# Designing a minibinder for an Aeromonas DUF6630 family protein

The target is a DUF6630 family protein from Aeromonas.

Target sequence: MVYVERRRKKWLLSILLSPLPEEIRAGRLNALMNTHAGELQGGIVSALVEFNSDEHWMCLNIDWRDVEEVELQGNALADIHGIKEHFICSEPGEDTSVWHMLVRYDLWLQARGYEVVLWDIDADQYTGFICRTDVLDKLLNEGRKLGLAMVKLDHVNEQ

Starting binder: MRYRDRLSETELKRLKDDIAYELRTAKKRYRLAKELKLSGPIIEEAKRTYKKTFKVYFDVVFGR

Backbone model:
Amino acid sequence: MVYVERRRKKWLLSILLSPLPEEIRAGRLNALMNTHAGELQGGIVSALVEFNSDEHWMCLNIDWRDVEEVELQGNALADIHGIKEHFICSEPGEDTSVWHMLVRYDLWLQARGYEVVLWDIDADQYTGFICRTDVLDKLLNEGRKLGLAMVKLDHVNEQ
Amino acid sequence: MRYRDRLSETELKRLKDDIAYELRTAKKRYRLAKELKLSGPIIEEAKRTYKKTFKVYFDVVFGR
Repeated sequence: MVYVERRRKKWLLSILLSPLPEEIRAGRLNALMNTHAGELQGGIVSALVEFNSDEHWMCLNIDWRDVEEVELQGNALADIHGIKEHFICSEPGEDTSVWHMLVRYDLWLQARGYEVVLWDIDADQYTGFICRTDVLDKLLNEGRKLGLAMVKLDHVNEQ
Repeated sequence: MRYRDRLSETELKRLKDDIAYELRTAKKRYRLAKELKLSGPIIEEAKRTYKKTFKVYFDVVFGR
């Protein structure tokens, strides 16, 4: 029981921390292995956010009003994951919402084997990351068992 | 340490709202400073403020 949960947690952290520079990733993973379940989600997000920059975006954080941030942060994050192409917002209208742009970004990612994952938090911002499609269902299931509130982007219902 | 800083639910909600506003403002100022090609020291100060506010926001919302 305990050793299975420990292996599950280690696998999950290896996926979530993959955007971090390799030289610091192992140290952050080890520290989070020792983090209490009630503090795990915050610890993961904090470890990623600390390394956000103009060129390296390891965690999306987009206010619902800031449509332009989807392309900016989305492409920085895609670059970190090795996606060679850039997402380009074609024909944004006056009524284009952040949610609408995130749906477009998510579809663009899905054509490239990735998907948007959001931290399901009570806040006025979309906070999330991208993940390979082939591990996503397992990531969400294992995360839920550890108390992590992660969800796929809803393409039908806007917030 | 952390228990000494705990807030009521109402106080925590207000703090979250205030920090979210500060984060958005800091982000906008940093983006604008770069767009307007302001001086290097001004851009760096705006960047520092944005990163500091970013960390505070996530500590309040996610980490507590």

All structures and binding effects here are computed, not measured.

## Step 1

Q: How does the starting binder fare with phenylalanine in place of Leu15, glutamate in place of Phe58 and lysine in place of Asp59?

A: Predicted binding is reduced. Only Phe58 has substantial contacts to lose, against the target's Val45, Val49, Asn61 and Thr127. The variant cannot be placed reliably, but charge probably suits that largely nonpolar patch poorly.

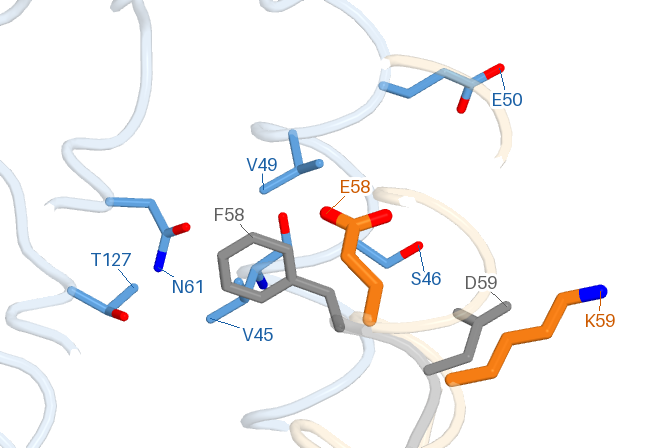
Glutamate in place of Phe58 and lysine in place of Asp59, overlaid on the earlier pose near target Val45, Ser46 and Val49, with old side chains gray, new ones orange and target residues blue. The close-ups each come from a single predicted structure, whose polar contacts are dashed; the text counts only contacts that most of the models share.

## Step 2

Q: What about alanine in place of Arg24, tryptophan in place of Phe54 and isoleucine in place of Phe62?

A: These edits are predicted to impair binding, leaving the pose uncertain. Arg24 forms salt bridges with target Asp63 and Asp66, while Phe54 lies against target Val49 and Trp57, and Phe62 against Val45, Trp119 and Ile121. Any of these changes could be responsible.

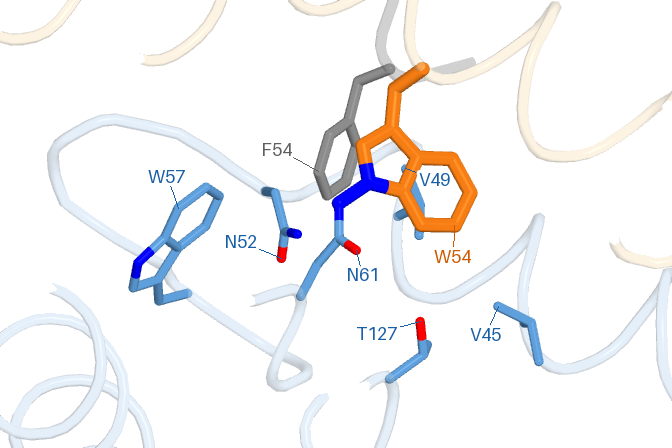
Tryptophan in place of Phe54, near target Val49, Asn52 and Trp57.

## Step 3

Q: What does tyrosine in place of Leu23 do?

A: The modelled interaction gets weaker. Leu23, in the first helix, only grazes target Asn61 and Gln125. No dependable pose emerges, but a ring may be too bulky here.

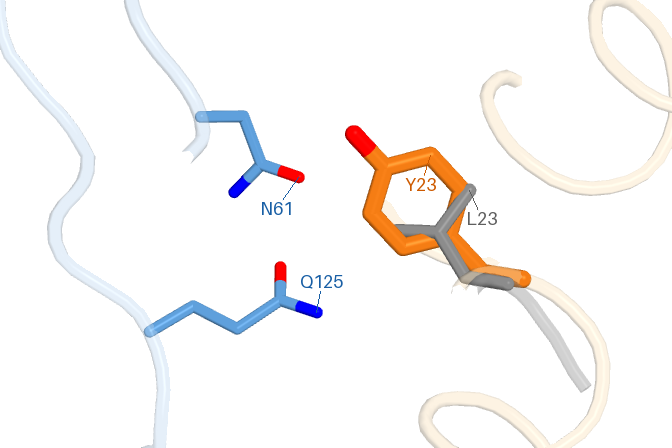
Tyrosine in place of Leu23, overlaid on the earlier pose beside target Asn61 and Gln125.

## Step 4

Q: How about alanine in place of Arg24 with arginine in place of Lys28?

A: This variant is predicted to bind worse, and its position is unresolved. Arginine keeps the charge that pairs Lys28 with target Asp66 and Glu68. Alanine gives up Arg24's salt bridges and its packing against target Asp63 and Arg65, making it the likelier cause.

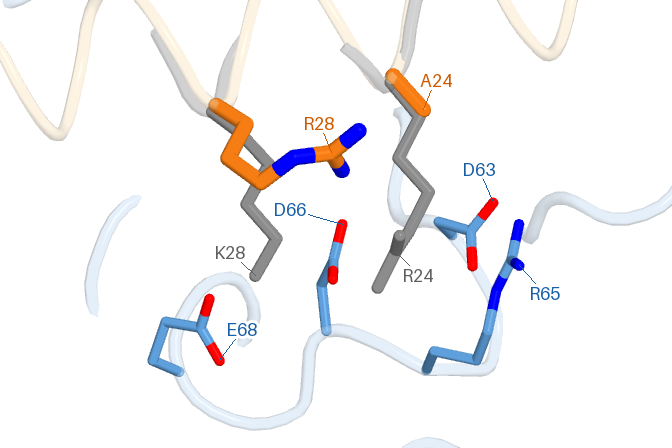
Alanine in place of Arg24 and arginine in place of Lys28, overlaid on the earlier pose near target Asp63, Arg65, Asp66 and Glu68.

## Step 5

Q: What happens with arginine in place of Phe58?

A: Predicted binding is reduced, with no trustworthy pose. Both charges have now fared poorly here, suggesting that the surface around target Val45 prefers a nonpolar partner.

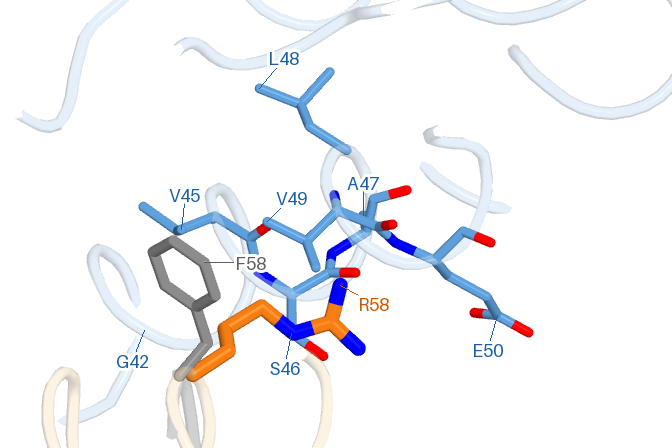
Arginine in place of Phe58, overlaid on the earlier pose near target Val45 and Val49.

## Step 6

Q: What follows from glutamine in place of Arg2 and glutamate in place of Lys27?

A: The result is expected to be a weaker binder. Arg2 makes no lasting target contact, whereas Lys27 pairs with target Asp66 and rests against Glu69. Glutamate would plausibly repel both, though its placement is uncertain.

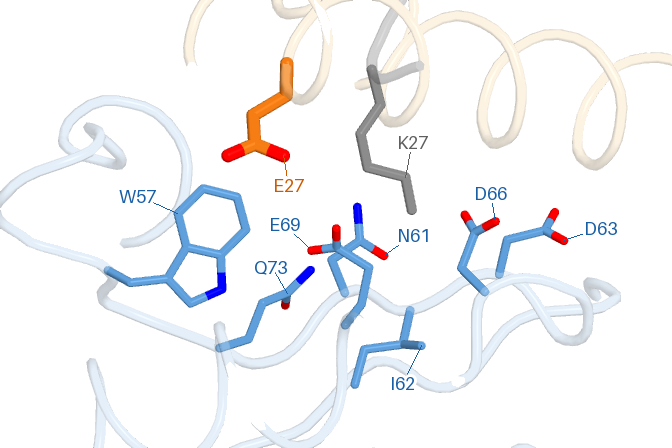
Glutamate in place of Lys27, near target Asp66 and Glu69.

## Step 7

Q: What comes of serine in place of Ala20, arginine in place of Lys47 and leucine in place of Arg64?

A: Predicted binding is improved, and this design becomes the current lead. Ala20 only brushes target Gln125, but serine's hydroxyl can hydrogen-bond, and Ser20 bonds to target Asp124. Arg47 meets target Asn52, and Leu64 meets Glu39 and Gly42, where their predecessors had no stable contact. These gains apparently outweigh losing Lys27's salt bridge and Phe58's contact with target Val49, though no single edit can be credited.

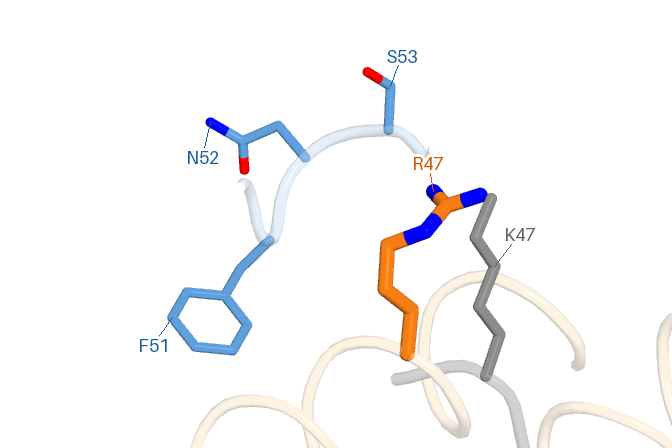
Arginine in place of Lys47, near target Phe51 and Asn52.

## Step 8

Q: How does the current lead respond to phenylalanine in place of Leu23, glutamine in place of Val61 and methionine in place of Phe62?

A: It is predicted to bind far worse, without a reliable pose. Val61 touches target Ile121 and Ala123, and Phe62 covers Val45, Trp119 and Ile121. Polar glutamine and flexible methionine may fit this hydrophobic surface poorly, and another ring at position 23 may contribute.

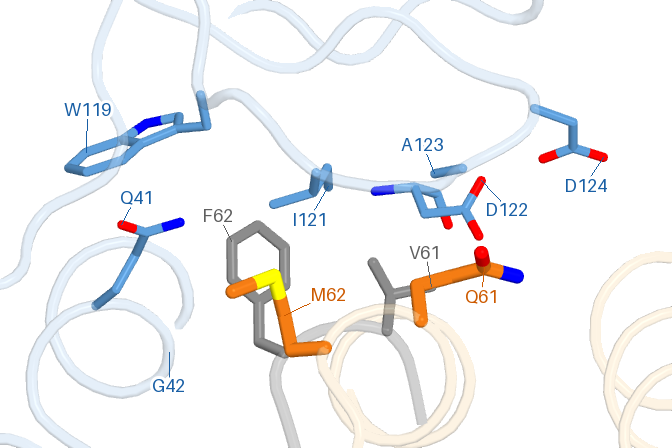
Methionine in place of Phe62 and glutamine in place of Val61, near target Trp119, Ile121 and Ala123.

## Step 9

Q: And lysine in place of Tyr57?

A: The modelled interaction gets much weaker. Tyr57, in the second helix, lies against target Gln125. Lysine's placement is unclear, but a slender charged chain probably cannot replace the ring's broad face.

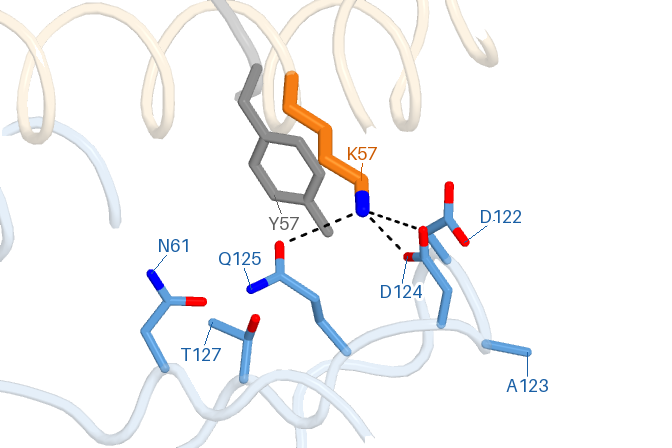
Lysine in place of Tyr57, near target Asp124 and Gln125.

## Step 10

Q: What about alanine in place of Ser20, alanine in place of Leu23 and arginine in place of Leu64?

A: Predicted binding is greatly reduced, and the pose becomes doubtful. Two edits reverse step 7, removing the serine that bonds to target Asp124 and the leucine beside target Gly42. Shrinking Leu23 could also matter.

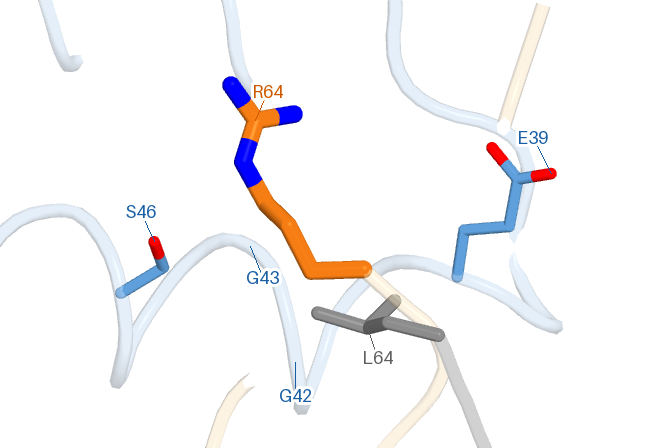
Arginine in place of Leu64, near target Glu39 and Gly42.

## Step 11

Q: What is the effect of lysine in place of Arg31?

A: It is predicted to impair binding. Arg31 forms a salt bridge with target Glu69 and leans on Leu72. Charge is conserved, so arginine's reach or flat tip may matter, although no firm pose confirms this.

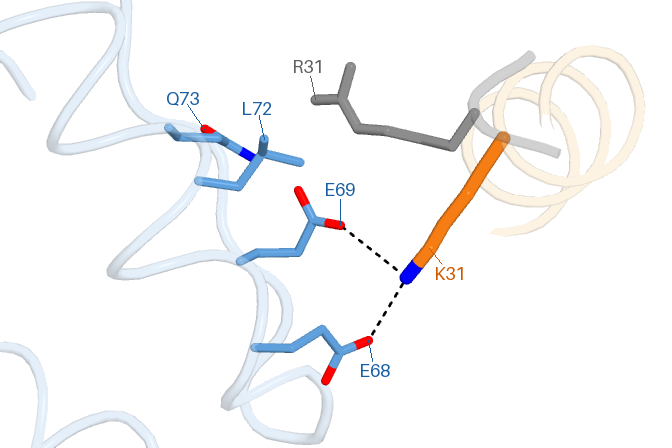
Lysine in place of Arg31, near target Glu69 and Leu72.

## Step 12

Q: How do tyrosine in place of Arg24 and tryptophan in place of Tyr57 fare?

A: They are predicted to improve binding and join the current lead. Tyr24 retains contact with target Asp63, Arg65 and Asp66, giving up two salt bridges but removing a positive charge beside Arg65. The larger Trp57 reaches target Ile121 as well as Gln125. Elsewhere, binder Lys16 pairs with target Asp122 and binder Tyr21 meets Arg65, while binder Phe62 leaves target Trp119. Either edit could drive the gain.

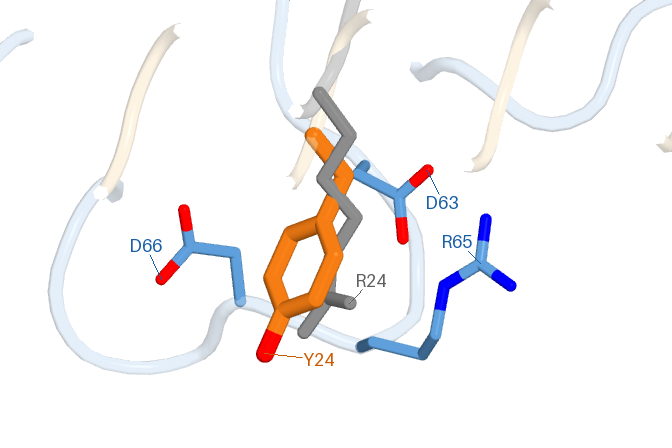
Tyrosine in place of Arg24, beside target Asp63, Arg65 and Asp66.

## Step 13

Q: What does valine in place of Phe58 do?

A: The modelled interaction gets stronger, so valine enters the current lead. Phe58 contacts target Gly42, Val45 and Ser46, whereas valine touches only Gly42. Binder Ser20 gains hydrogen bonds to target Gln125 and binder Lys34 pairs with Asp54, while binder Lys16 releases target Asp122. A smaller nonpolar side chain may let the helices settle more favorably.

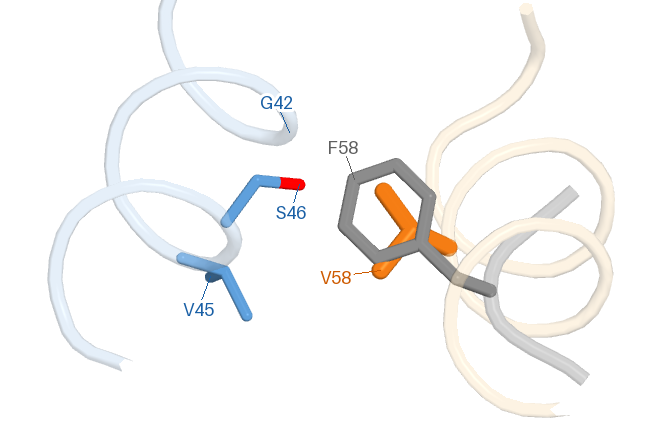
Valine in place of Phe58, near target Gly42, Val45 and Ser46.

## Step 14

Q: What about leucine in place of Lys34, glutamate in place of Pro41 and isoleucine in place of Lys55?

A: Predicted binding is essentially unchanged, and the current lead stays. Positions 41 and 55 have no persistent target contact before or after. Lys34's salt bridge to target Asp54 disappears, as does binder Tyr21's contact with Arg65, suggesting neither is essential.

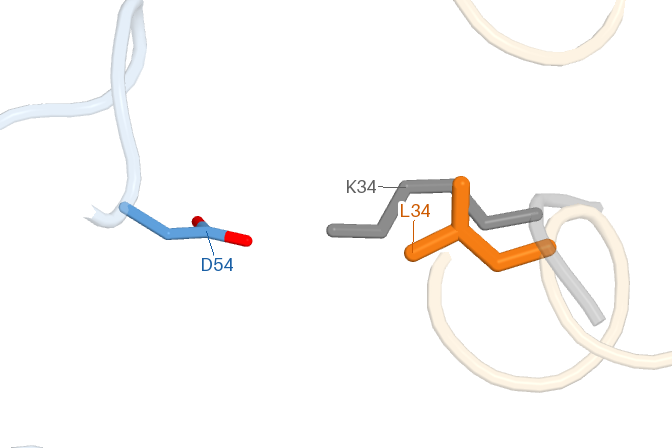
Leucine in place of Lys34, near target Asp54.

## Step 15

Q: What happens with tyrosine in place of Leu23 and leucine in place of Lys34?

A: This variant is expected to be a much weaker binder. Tyr23 presses against target Asn61 and Gln125, hydrogen-bonding to Asn61, but binder Ser20 loses its hold on target Asp124 and Gln125. Leu34 gives up the salt bridge again, which step 14 tolerated, so the ring is the likelier cause.

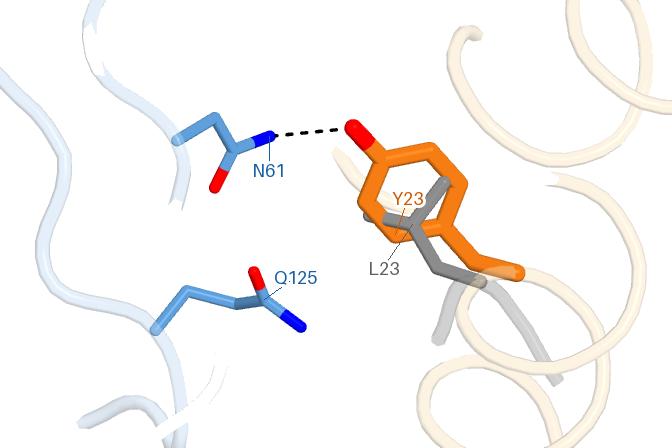
Tyrosine in place of Leu23, beside target Asn61 and Gln125.

## Step 16

Q: How about glutamate in place of Lys13 with tyrosine in place of Leu23?

A: Predicted binding is sharply reduced. Position 13 makes no regular target contact either way. Tyr23 hydrogen-bonds to target Asn61 and Gln125, but the binder adopts a different pose, again suggesting that the ring disturbs the fit.

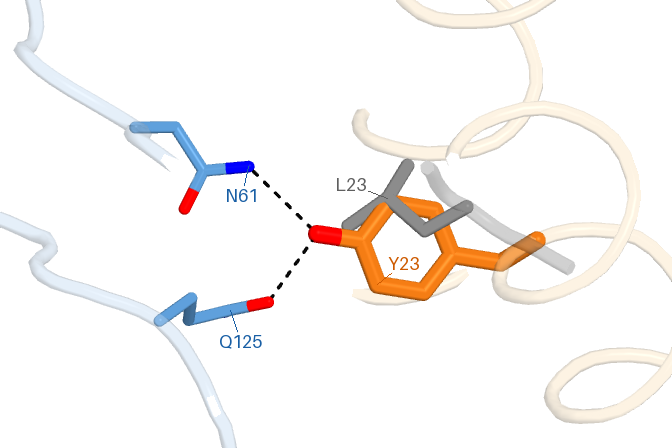
Tyrosine in place of Leu23, with target Asn61 and Gln125.

## What the target wants

The best design comes from step 13 and carries Ser20, Tyr24, Arg47, Trp57, Val58 and Leu64. It is predicted to bind far better than the starting binder, with a confidently modelled interface.

Final binder: MRYRDRLSETELKRLKDDISYELYTAKKRYRLAKELKLSGPIIEEARRTYKKTFKVWVDVVFGL

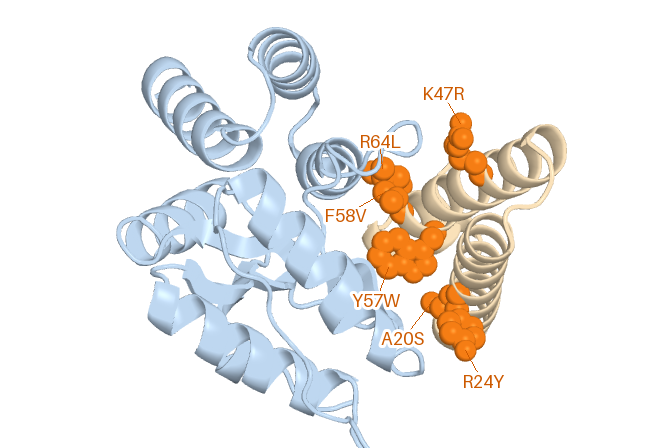
The final complex, with the target pale blue, the binder pale orange and side chains that differ from the start as orange spheres.

On the binder's second helix, the predictions favor aromatic Phe54, Trp57 and Phe62 with compact, nonpolar Val58 and Val61, covering the target surface around Gly42, Val45, Val49, Trp119 and Ile121. At the edges, binder Arg47 meets target Phe51, and binder Leu64 meets target Glu39.

On the first helix, they favor a small hydrogen-bonding serine at 20 for target Gln125 and tyrosine at 24 against target Asp63, Arg65 and Asp66. Positive Lys27, Lys28 and especially Arg31 suit the target's acidic Asp66, Glu68 and Glu69. Many of these preferences rest on combined edits, so they remain tentative individually.

The predictions argue against charge at binder position 58, lysine at 57 or 31, and probably alanine at 24 or glutamate at 27. Leu23 is best left alone: tyrosine there adds hydrogen bonds, yet every design carrying it is predicted to bind worse.